# An antibody against the helical face of TerB

The surface this antibody Fv covers on the tellurite resistance protein TerB, from Rhodobacterales, is mostly helical, with tryptophans and leucines set among charged side chains. All structures and effects here come from a prediction model rather than measurement, and real binding may differ.

Target sequence: MNMAARKQGGAAVGQLSDQPRLEACIVLYFRMWCDGPDSQEAVWNDLSMGLGQAHGRATLKTLEQLFAICTEHRRRPLMRHAVGCSCLGADEACFANFVATATEGDREDALLIATLLVRADIAPLITSLASDLGLALKTMLMRGQPMPRAQAPAHATLH

Starting design: VH: QVQLVQSGAEVKKPGASVKVSCKASGMAIKFSDYNWVRQAPRQGLEWMGMIDALDGKTRYAQKFKDRVTMTRDTSTSTVYMELSSLRSEDTAVYYCARSSLLEGIGMLNYWGQGTLVTVSS VL: DIVMTQTPLSLSVTPGQPASISCRSSESLLNSNGYTLLYWYLHKPGQPPQLLIYLASLRASGVPDRFSGSGSGTDFTLKISRVEAEDVGVYYCMQSLNGRRTFGGGTKVEIK

The predicted pose of the binder on its target:
């Protein structure tokens, strides 16, 4: 993250520990998925343990699709903090709020947020993916799954 | 980022088999689908099949189902395509291609460099 | 397998002029979730294929906005608003319904 991006979309707007559990979970999995193979393995282990093989696999597909589409088609790049950072960035907060809004059954509100994040023609797609992901993560949290934790790589990985 | 590096060119006789490898880096292999696509001289692209690297399940195009075997080795981040009972018509460039998305939206957005397999008497 | 039919087989285009390529599938490419599983690729000599368009109309990352895809059901179109020299190659449509894939026969685009 460069200094200019830090002052805009990467600006710290709070602490991750102060966020609702669902939103914190979304941010942590986003960071982990983008970090590299070791962290991606940890995401899969959490999903398979919390949801079982079949539902965990479907949720992993949803997660990968949502994250890839949002990073590829976002109106501007989503700035994220490092996996171990305790701070919450502005872009991360907006993304987590979007997924949480889609999860609560407020599809029209979530769709409006989506049109601010991506082209209008792909907003319905990411809203549906966000709803599915958020519902799965909420299920895991209600079953007592611990919050995601960073997995240290054997050496630094640059994305 | 994601890179797919394929094994080198092969020359084979009719009736033999060929096994082409595709090594992935930049993402854990088992969270992706790997596809094999070939192009014979002066022909179009032809999908041969795919392997789900997580559970090893395969889907083969009907044309190849009796002659193709796709496998993976997650410990070496490598997928393989073996085509048996080779004919001269199997002379082609063989590509591995990977989706960053599991079996949902099935785009092929990462491709290997291609492997030329020549089948001649 | 689903048959994908492309027309024309080739185009010879004056630089800066538009080009249009059609693709027809033997059955609807709309899946149960409402997505149209249709993709466009460009295959340039000496390079692997390059994804241009996914889900019928979404441009892949790094693809210039002169490329656009449209269509639904069984009829699809790729348009290039102003053909440039770097656009030379063979264009393919592909479907991915039910975890299986088929390519169209290809459309060769050349500069006059």
């Amino acid at each position: 993250m460069n200094m200019a991006a830090r002052k805009q979309g990467g600006a710290a707007v709070g602490q991750l520990s102060d966020q609702p559990r669902l939103e914190a979970c979304i941010v942590l999995y986003f960071r982990m998925w983008c970090d590299g193979p070791d962290s991606q393995e940890a995401v899969w282990n959490d999903l398979s343990m919390g949801l079982g093989q079949a539902h965990g696999r479907a949720t992993l597909k949803t997660l990968e699709q949502l994250f890839a589409i949002c990073t590829e088609h976002r109106r501007r790049p989503l700035m994220r903090h490092a996996v171990g950072c305790s701070c919450l960035g502005a872009d991360e907060a907006c993304f987590a709020n979007f997924v949480a809004t889609a999860t609560e059954g407020d599809r029209e509100d979530a769709l409006l947020i989506a049109t601010l994040l991506v082209r209008a023609d792909i907003a319905p797609l990411i809203t549906s993916l966000a709803s599915d992901l958020g519902l799965a993560l909420k299920t895991m949290l209600m079953r007592g799954q611990p919050m995601p934790r960073a997995q240290a790589p054997a050496h630094a990985t640059l994305h | 980022q994601v890179q797919l590096v394929q094994s080198g060119a092969e020359v084979k006789k009719p009736g033999a088999s060929v096994k082409v490898s595709c090594k992935a880096s930049g993402m854990a292999i088992k969270f992706s689908d790997y596809n094999w696509v070939r192009q014979a001289p002066r022909q179009g692209l032809e999908w041969m099949g795919m392997i789900d690297a997580l559970d090893g399940k395969t889907r083969y195009a009907q044309k190849f189902k009796d002659r193709v075997t796709m496998t993976r080795d997650t410990s070496t981040s490598t997928v393989y395509m073996e085509l048996s009972s080779l004919r001269s018509e199997d002379t082609a460039v063989y590509y591995c291609a990977r989706s960053s998305l599991l079996e949902g939206i099935g785009m092929l957005n990462y491709w290997g460099q291609g492997t030329l397999v020549t089948v001649s008497s | 397998d689903i048959v994908m039919t492309q027309t024309p087989l080739s185009l010879s285009v004056t630089p800066g002029q538009p080009a249009s390529i059609s693709c027809r599938s033997s059955e609807s490419l709309l899946n149960s979730n409402g997505y149209t599983l249709l993709y466009w690729y460009l295959h340039k000599p000496g390079q692997p294929p390059q994804l241009l368009i996914y889900l019928a109309s979404l441009r892949a990352s790094g693809v210039p906005d002169r490329f656009s895809g449209s269509g639904s059901g069984t009829d699809f179109t790729l348009k290039i608003s102003r053909v440039e020299a770097e656009d030379v190659g063979v264009y393919y449509c592909m479907q991915s319904l039910n975890g299986r894939r088929t390519f169209g026969g290809g459309t060769k685009v050349e500069i006059k």

Numbering is sequential along each chain. Binder residues are marked heavy or light; all others belong to the target. Each mutant is compared with the reference, the best design so far, beginning with the starting design.

## Heavy CDR3 and the surrounding loops

Q: Heavy L102 rests against target K61. Would heavy L102Y tighten or loosen the grip on the target?

A: Tighten it, by prediction, and this mutant becomes the reference. The tyrosine still meets K61, while heavy K30 now packs against E41. These contacts do not clearly explain the gain.

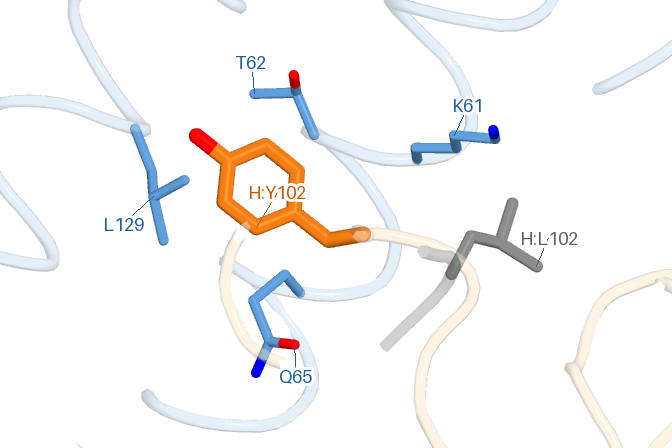
Heavy L102Y, with the old side chain gray, the new one orange, and target K61, T62, Q65 and L129 blue. In every panel, a dashed line is a polar contact in that particular model; the text goes by what most predictions agree on, which may be fewer bonds.

Q: Heavy L101 grazes K61 and E64, and heavy Y102 lies against K61. Is binding impaired by heavy L101N with heavy Y102N?

A: No, it's predicted to be preserved, and the reference stands. Heavy N101 hydrogen-bonds to Q65 and heavy N102 still contacts K61. The new bond may offset losing the ring.

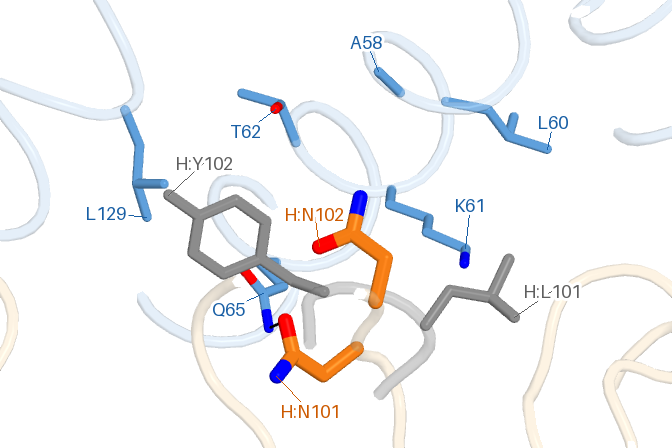
Heavy L101N and Y102N near target K61, T62 and Q65.

Q: Heavy R98 forms a salt bridge with E64, and heavy I105 contacts L125. Light R59 makes a backbone hydrogen bond with the like-charged R119, and light A60 skims H73. Suppose heavy R98Y and I105L and light R59E and A60Q were present. Would this become a poorer binder?

A: Yes, a far poorer one is expected. The model cannot place it reliably, and no single swap can be blamed.

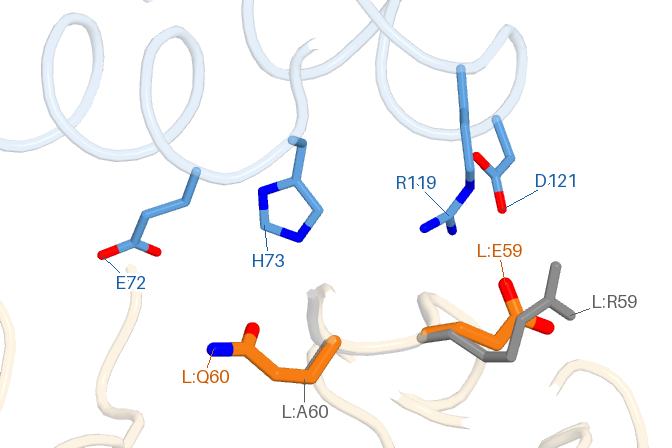
Light R59E and A60Q, laid onto the earlier pose near target H73, R119 and D121.

## Heavy-chain contacts from E41 to K61

Q: Heavy K30 packs and pairs its charge with E41, while heavy Y102 meets K61. Would heavy K30P with heavy Y102R tighten or loosen the grip?

A: Loosen it greatly, the model suggests. No dependable binding arrangement emerges. Proline cannot form the salt bridge, and arginine could repel K61, so either may contribute.

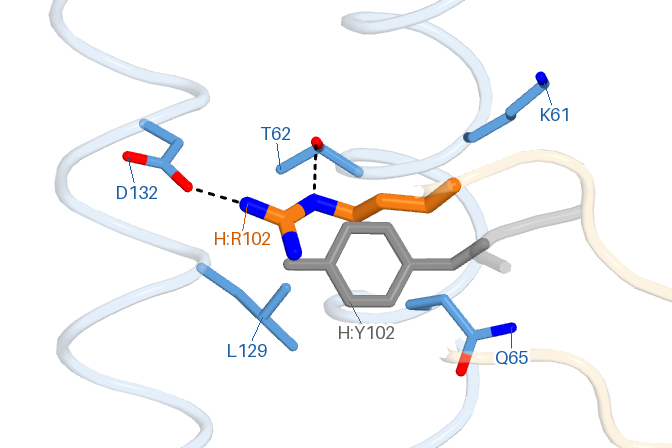
Heavy Y102R with target K61, T62, L129 and D132.

Q: Heavy K30 pairs with E41, and light R59 has its backbone bond with R119. Is binding impaired by heavy K30R with light R59E?

A: Yes, predicted binding is impaired. Both new residues form salt bridges with those partners, but light L55 leaves L125 and light S61 loses its hydrogen bond to the E72 backbone. Those losses may outweigh the better charge match.

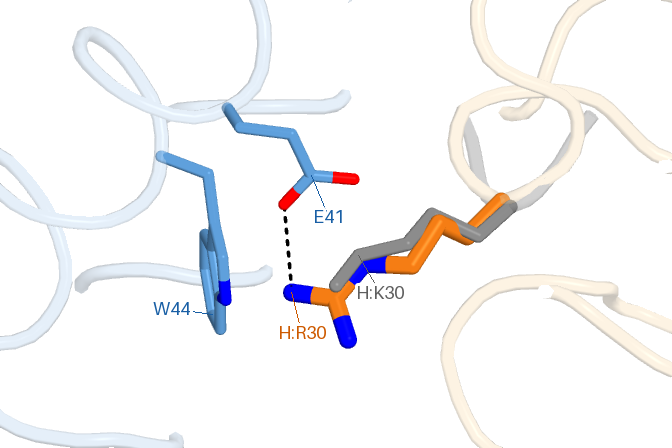
Heavy K30R beside target E41 and W44.

Q: Heavy D52 only brushes K61, where heavy Y102 rests. Suppose heavy D52L and Y102R were present. Would this become a poorer binder?

A: Yes, much poorer in the prediction, with its position on TerB uncertain. Removing an acid and adding a base near positively charged K61 may be unfavorable, though neither swap is isolated.

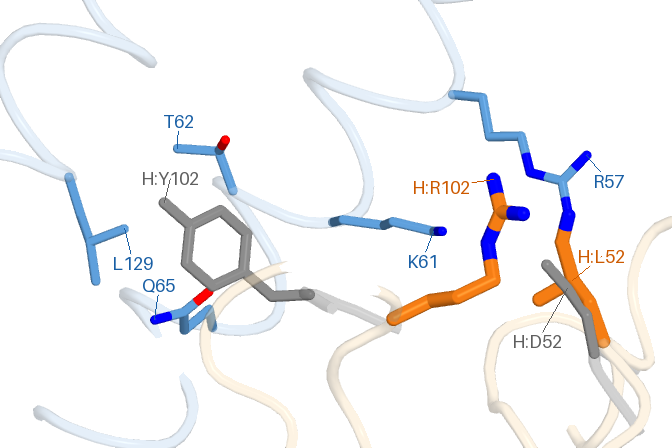
Heavy D52L and Y102R with target R57, K61 and Q65.

Q: Heavy F31 nestles among W33, Q40, E41, W44 and L60. Would heavy F31Q tighten or loosen the grip?

A: Loosen it sharply, according to the model, which finds no convincing complex. Polar glutamine is probably a poor partner for the tryptophans and leucine lining this patch.

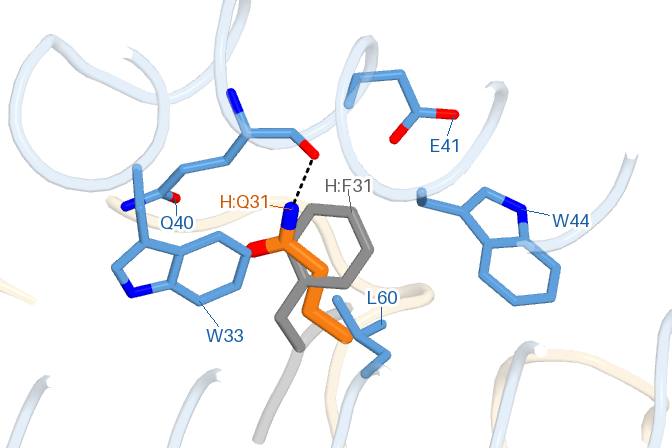
Heavy F31Q among target W33, Q40, E41, W44 and L60.

Q: Heavy K30 holds E41, and heavy Y102 leans on K61. Is binding impaired by heavy K30G with heavy Y102N?

A: Yes, severely, as computed, and no trustworthy placement results. Heavy N102 is tolerated alongside heavy N101, so suspicion falls on the glycine, which removes a charge and may make the loop floppier.

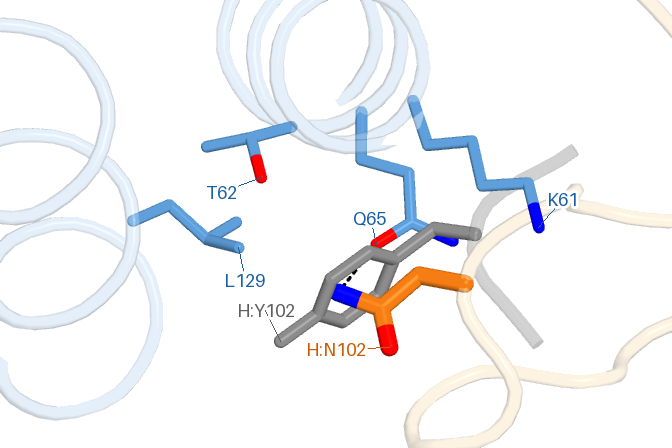
Heavy Y102N with target K61, T62, Q65 and L129.

Q: Heavy L54 sits against W44 and R57, while heavy L101 hardly reaches K61 and E64. Suppose heavy L54F and L101E were present. Would this become a poorer binder?

A: No, a better one is predicted, and both swaps enter the reference. Heavy F54 keeps the same partners, and heavy E101 grazes K61. Heavy Y102 trades K61 for a hydrogen bond to D132, although heavy E103 now lies near that like charge and heavy K30 loses its packing against E41. An aromatic ring may suit the flat faces of tryptophan and arginine, but the credit cannot be divided.

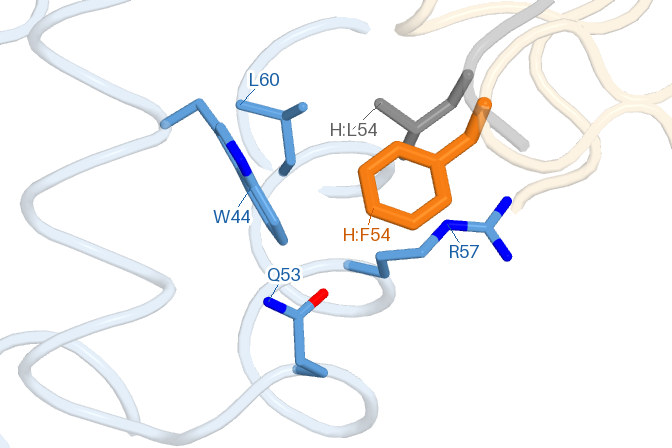
Heavy L54F beside target W44, Q53, R57 and L60.

## Around the acids D121, E64 and E41

Q: Light L58 lies against D121 and I122. Would light L58N tighten or loosen the grip?

A: The modelled grip is far looser. Asparagine makes only glancing contact with R119 and D121. Losing nonpolar packing on I122 likely costs more than a new salt bridge between heavy D55 and R57 returns.

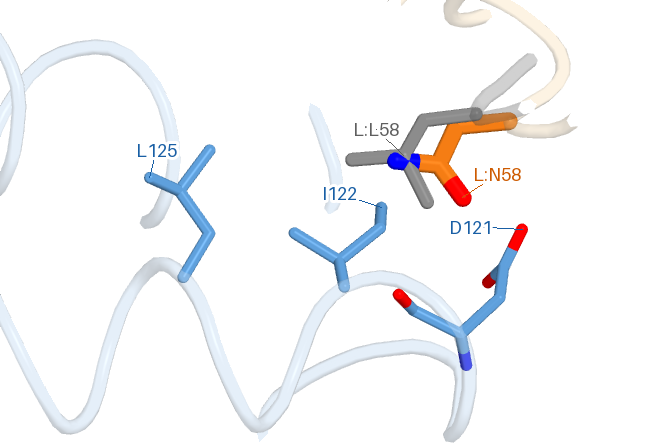
Light L58N near target D121, I122 and L125.

Q: Heavy R98 pairs with E64, and heavy S100 hydrogen-bonds to Q65. Is binding impaired by heavy R98Y with heavy S100Y?

A: Yes, it's expected to suffer. Heavy Y98 hydrogen-bonds to E64, heavy Y100 covers E64, Q65 and A68, and polar contacts appear elsewhere. These gains may not repay the lost salt bridge to E64 or the cost of fitting bulky rings.

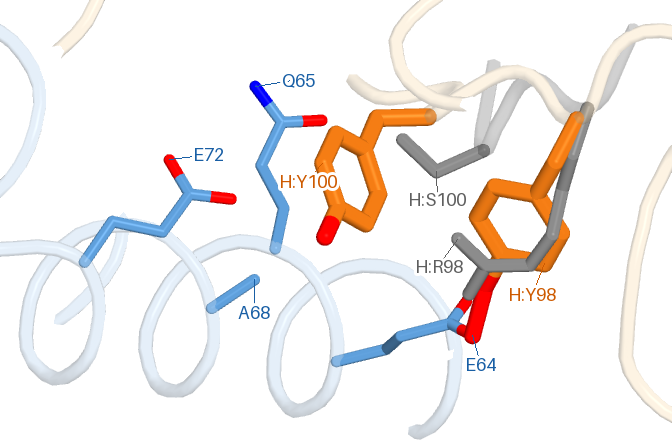
Heavy R98Y and S100Y along target E64, Q65, A68 and E72.

Q: Heavy K30 retains its salt bridge to E41. Suppose heavy K30E were present. Would this become a poorer binder?

A: Yes, a poorer one, by prediction. The glutamate sits close to E41, presumably turning attraction into repulsion.

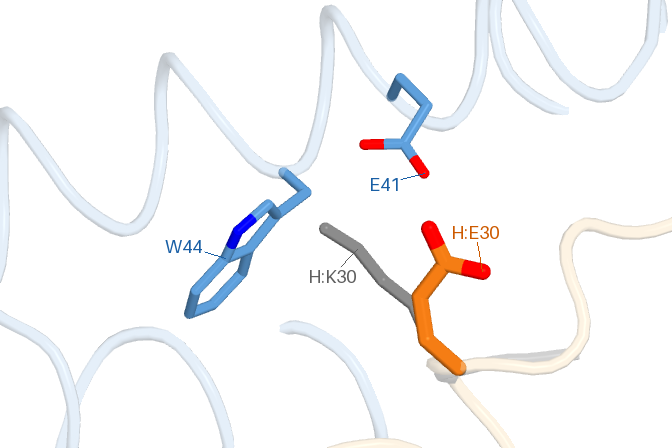
Heavy K30E beside target E41 and W44.

## The tryptophan patch and the L125 helix

Q: In the current reference, heavy F31 still contacts W33, Q40, E41, W44 and L60. Would heavy F31Q tighten or loosen the grip in this setting?

A: Loosen it greatly, the model again predicts. Glutamine keeps only W33 and L60, which suggests that it covers this largely hydrophobic patch poorly.

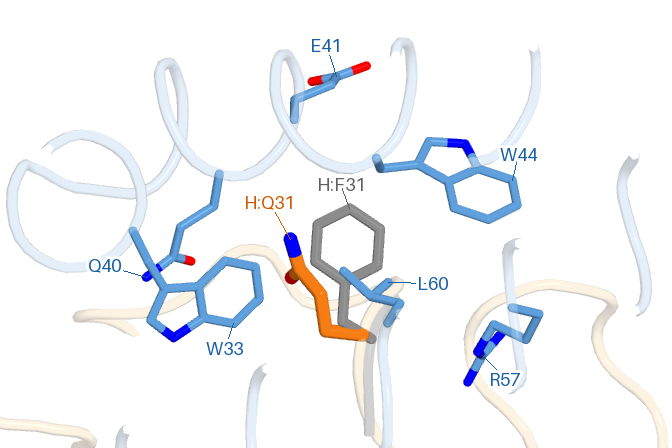
Heavy F31Q with target W33, W44, R57 and L60.

Q: Heavy F54 meets W44 and R57. Light Y35 and light L55 rest on L125, which heavy I105 just brushes. Is binding impaired by heavy F54Y and I105L with light Y35R and L55V?

A: Yes, computed binding weakens. Heavy Y54 keeps its partners and adds a hydrogen bond to Q53. However, heavy L105 and light V55 make no lasting contact, and light R35 merely skims L125 and S128. Uncovering L125 is a plausible cause.

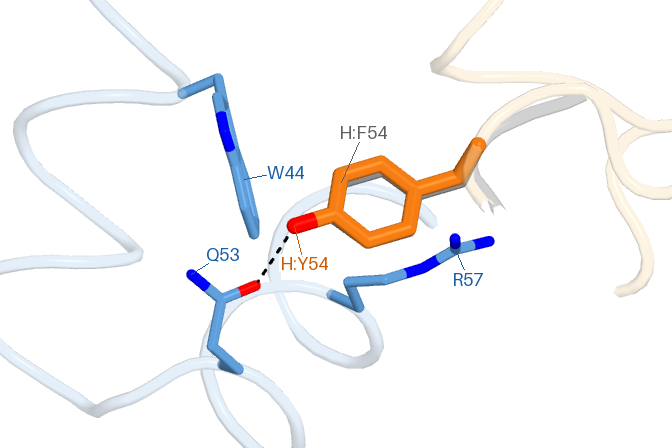
Heavy F54Y beside target W44, Q53 and R57.

Q: Light Y35 packs against L125. Suppose light Y35Q alone were present. Would this become a poorer binder?

A: Yes, a poorer one is expected. Glutamine scarcely reaches L125, though heavy S100 gains a hydrogen bond to E64. The ring probably offers the target leucine a better nonpolar surface.

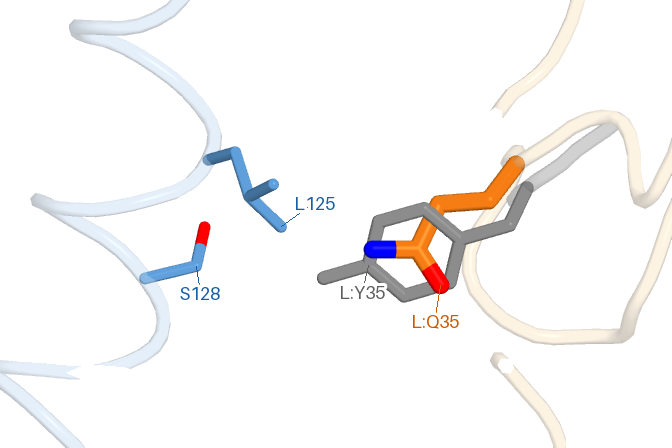
Light Y35Q near target L125 and S128.

Q: Heavy F31 occupies the tryptophan patch, and heavy S100 bonds to Q65. Light Y54, in the framework, contacts H73 and L125, while light L58 contacts D121 and I122. Would heavy F31L and S100N with light Y54L and L58I tighten or loosen the grip?

A: Tighten it, the model predicts, and all four swaps join the reference. Heavy L31 holds W33, Q40, W44 and L60. Heavy N100 hydrogen-bonds to E64 and the K61 backbone while packing against K61 and Q65. Light I58 keeps D121 and I122, and light R59 gains a backbone bond with D121. Light L54 has no stable contact, and heavy M27 leaves W33. The richer polar network may help while hydrophobic packing largely survives, but no swap is tested alone.

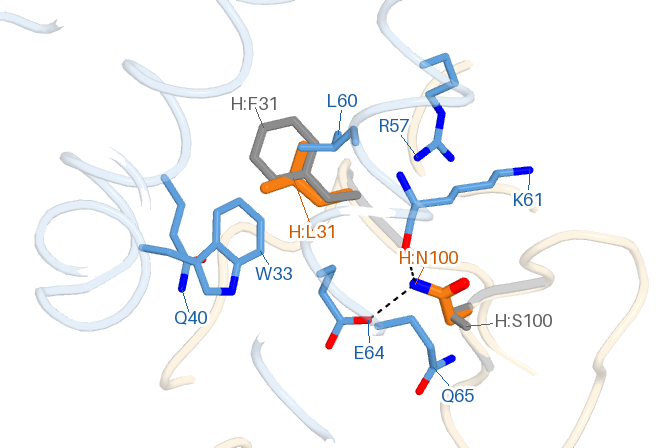
Heavy F31L and S100N with target W33, L60, K61, E64 and Q65.

## The whole interface

This mutant is the best overall and is predicted to bind far better than the starting design. It carries heavy F31L, L54F, S100N, L101E and L102Y, plus light Y54L and L58I.

Final design: VH: QVQLVQSGAEVKKPGASVKVSCKASGMAIKLSDYNWVRQAPRQGLEWMGMIDAFDGKTRYAQKFKDRVTMTRDTSTSTVYMELSSLRSEDTAVYYCARSNEYEGIGMLNYWGQGTLVTVSS VL: DIVMTQTPLSLSVTPGQPASISCRSSESLLNSNGYTLLYWYLHKPGQPPQLLILLASIRASGVPDRFSGSGSGTDFTLKISRVEAEDVGVYYCMQSLNGRRTFGGGTKVEIK

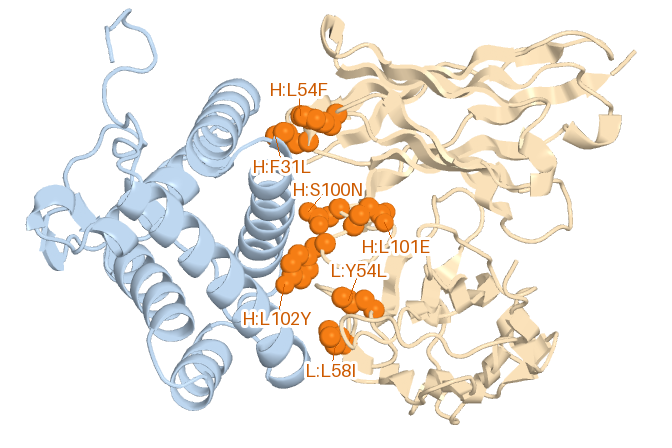
The final complex, with the target pale blue, the binder pale orange, and side chains that differ from the start as orange spheres.

The predictions favor hydrophobic cover at three sites: phenylalanine or leucine at heavy 31 against W33, W44 and L60, leucine or isoleucine at light 58 against I122, and tyrosine at light 35 against L125. They also favor a positive charge at heavy 30, facing E41, and tyrosine over leucine at heavy 102.

With support only from combined swaps, they favor phenylalanine at heavy 54 against W44 and R57, aspartate at heavy 52 for R57, arginine at heavy 98 for E64, and a compact hydrogen-bonding residue at heavy 100.

They argue against polar amides at the three hydrophobic sites, an acid at heavy 30 (and probably glycine or proline), and giving up packing on L125 for an extra salt bridge or hydrogen bond.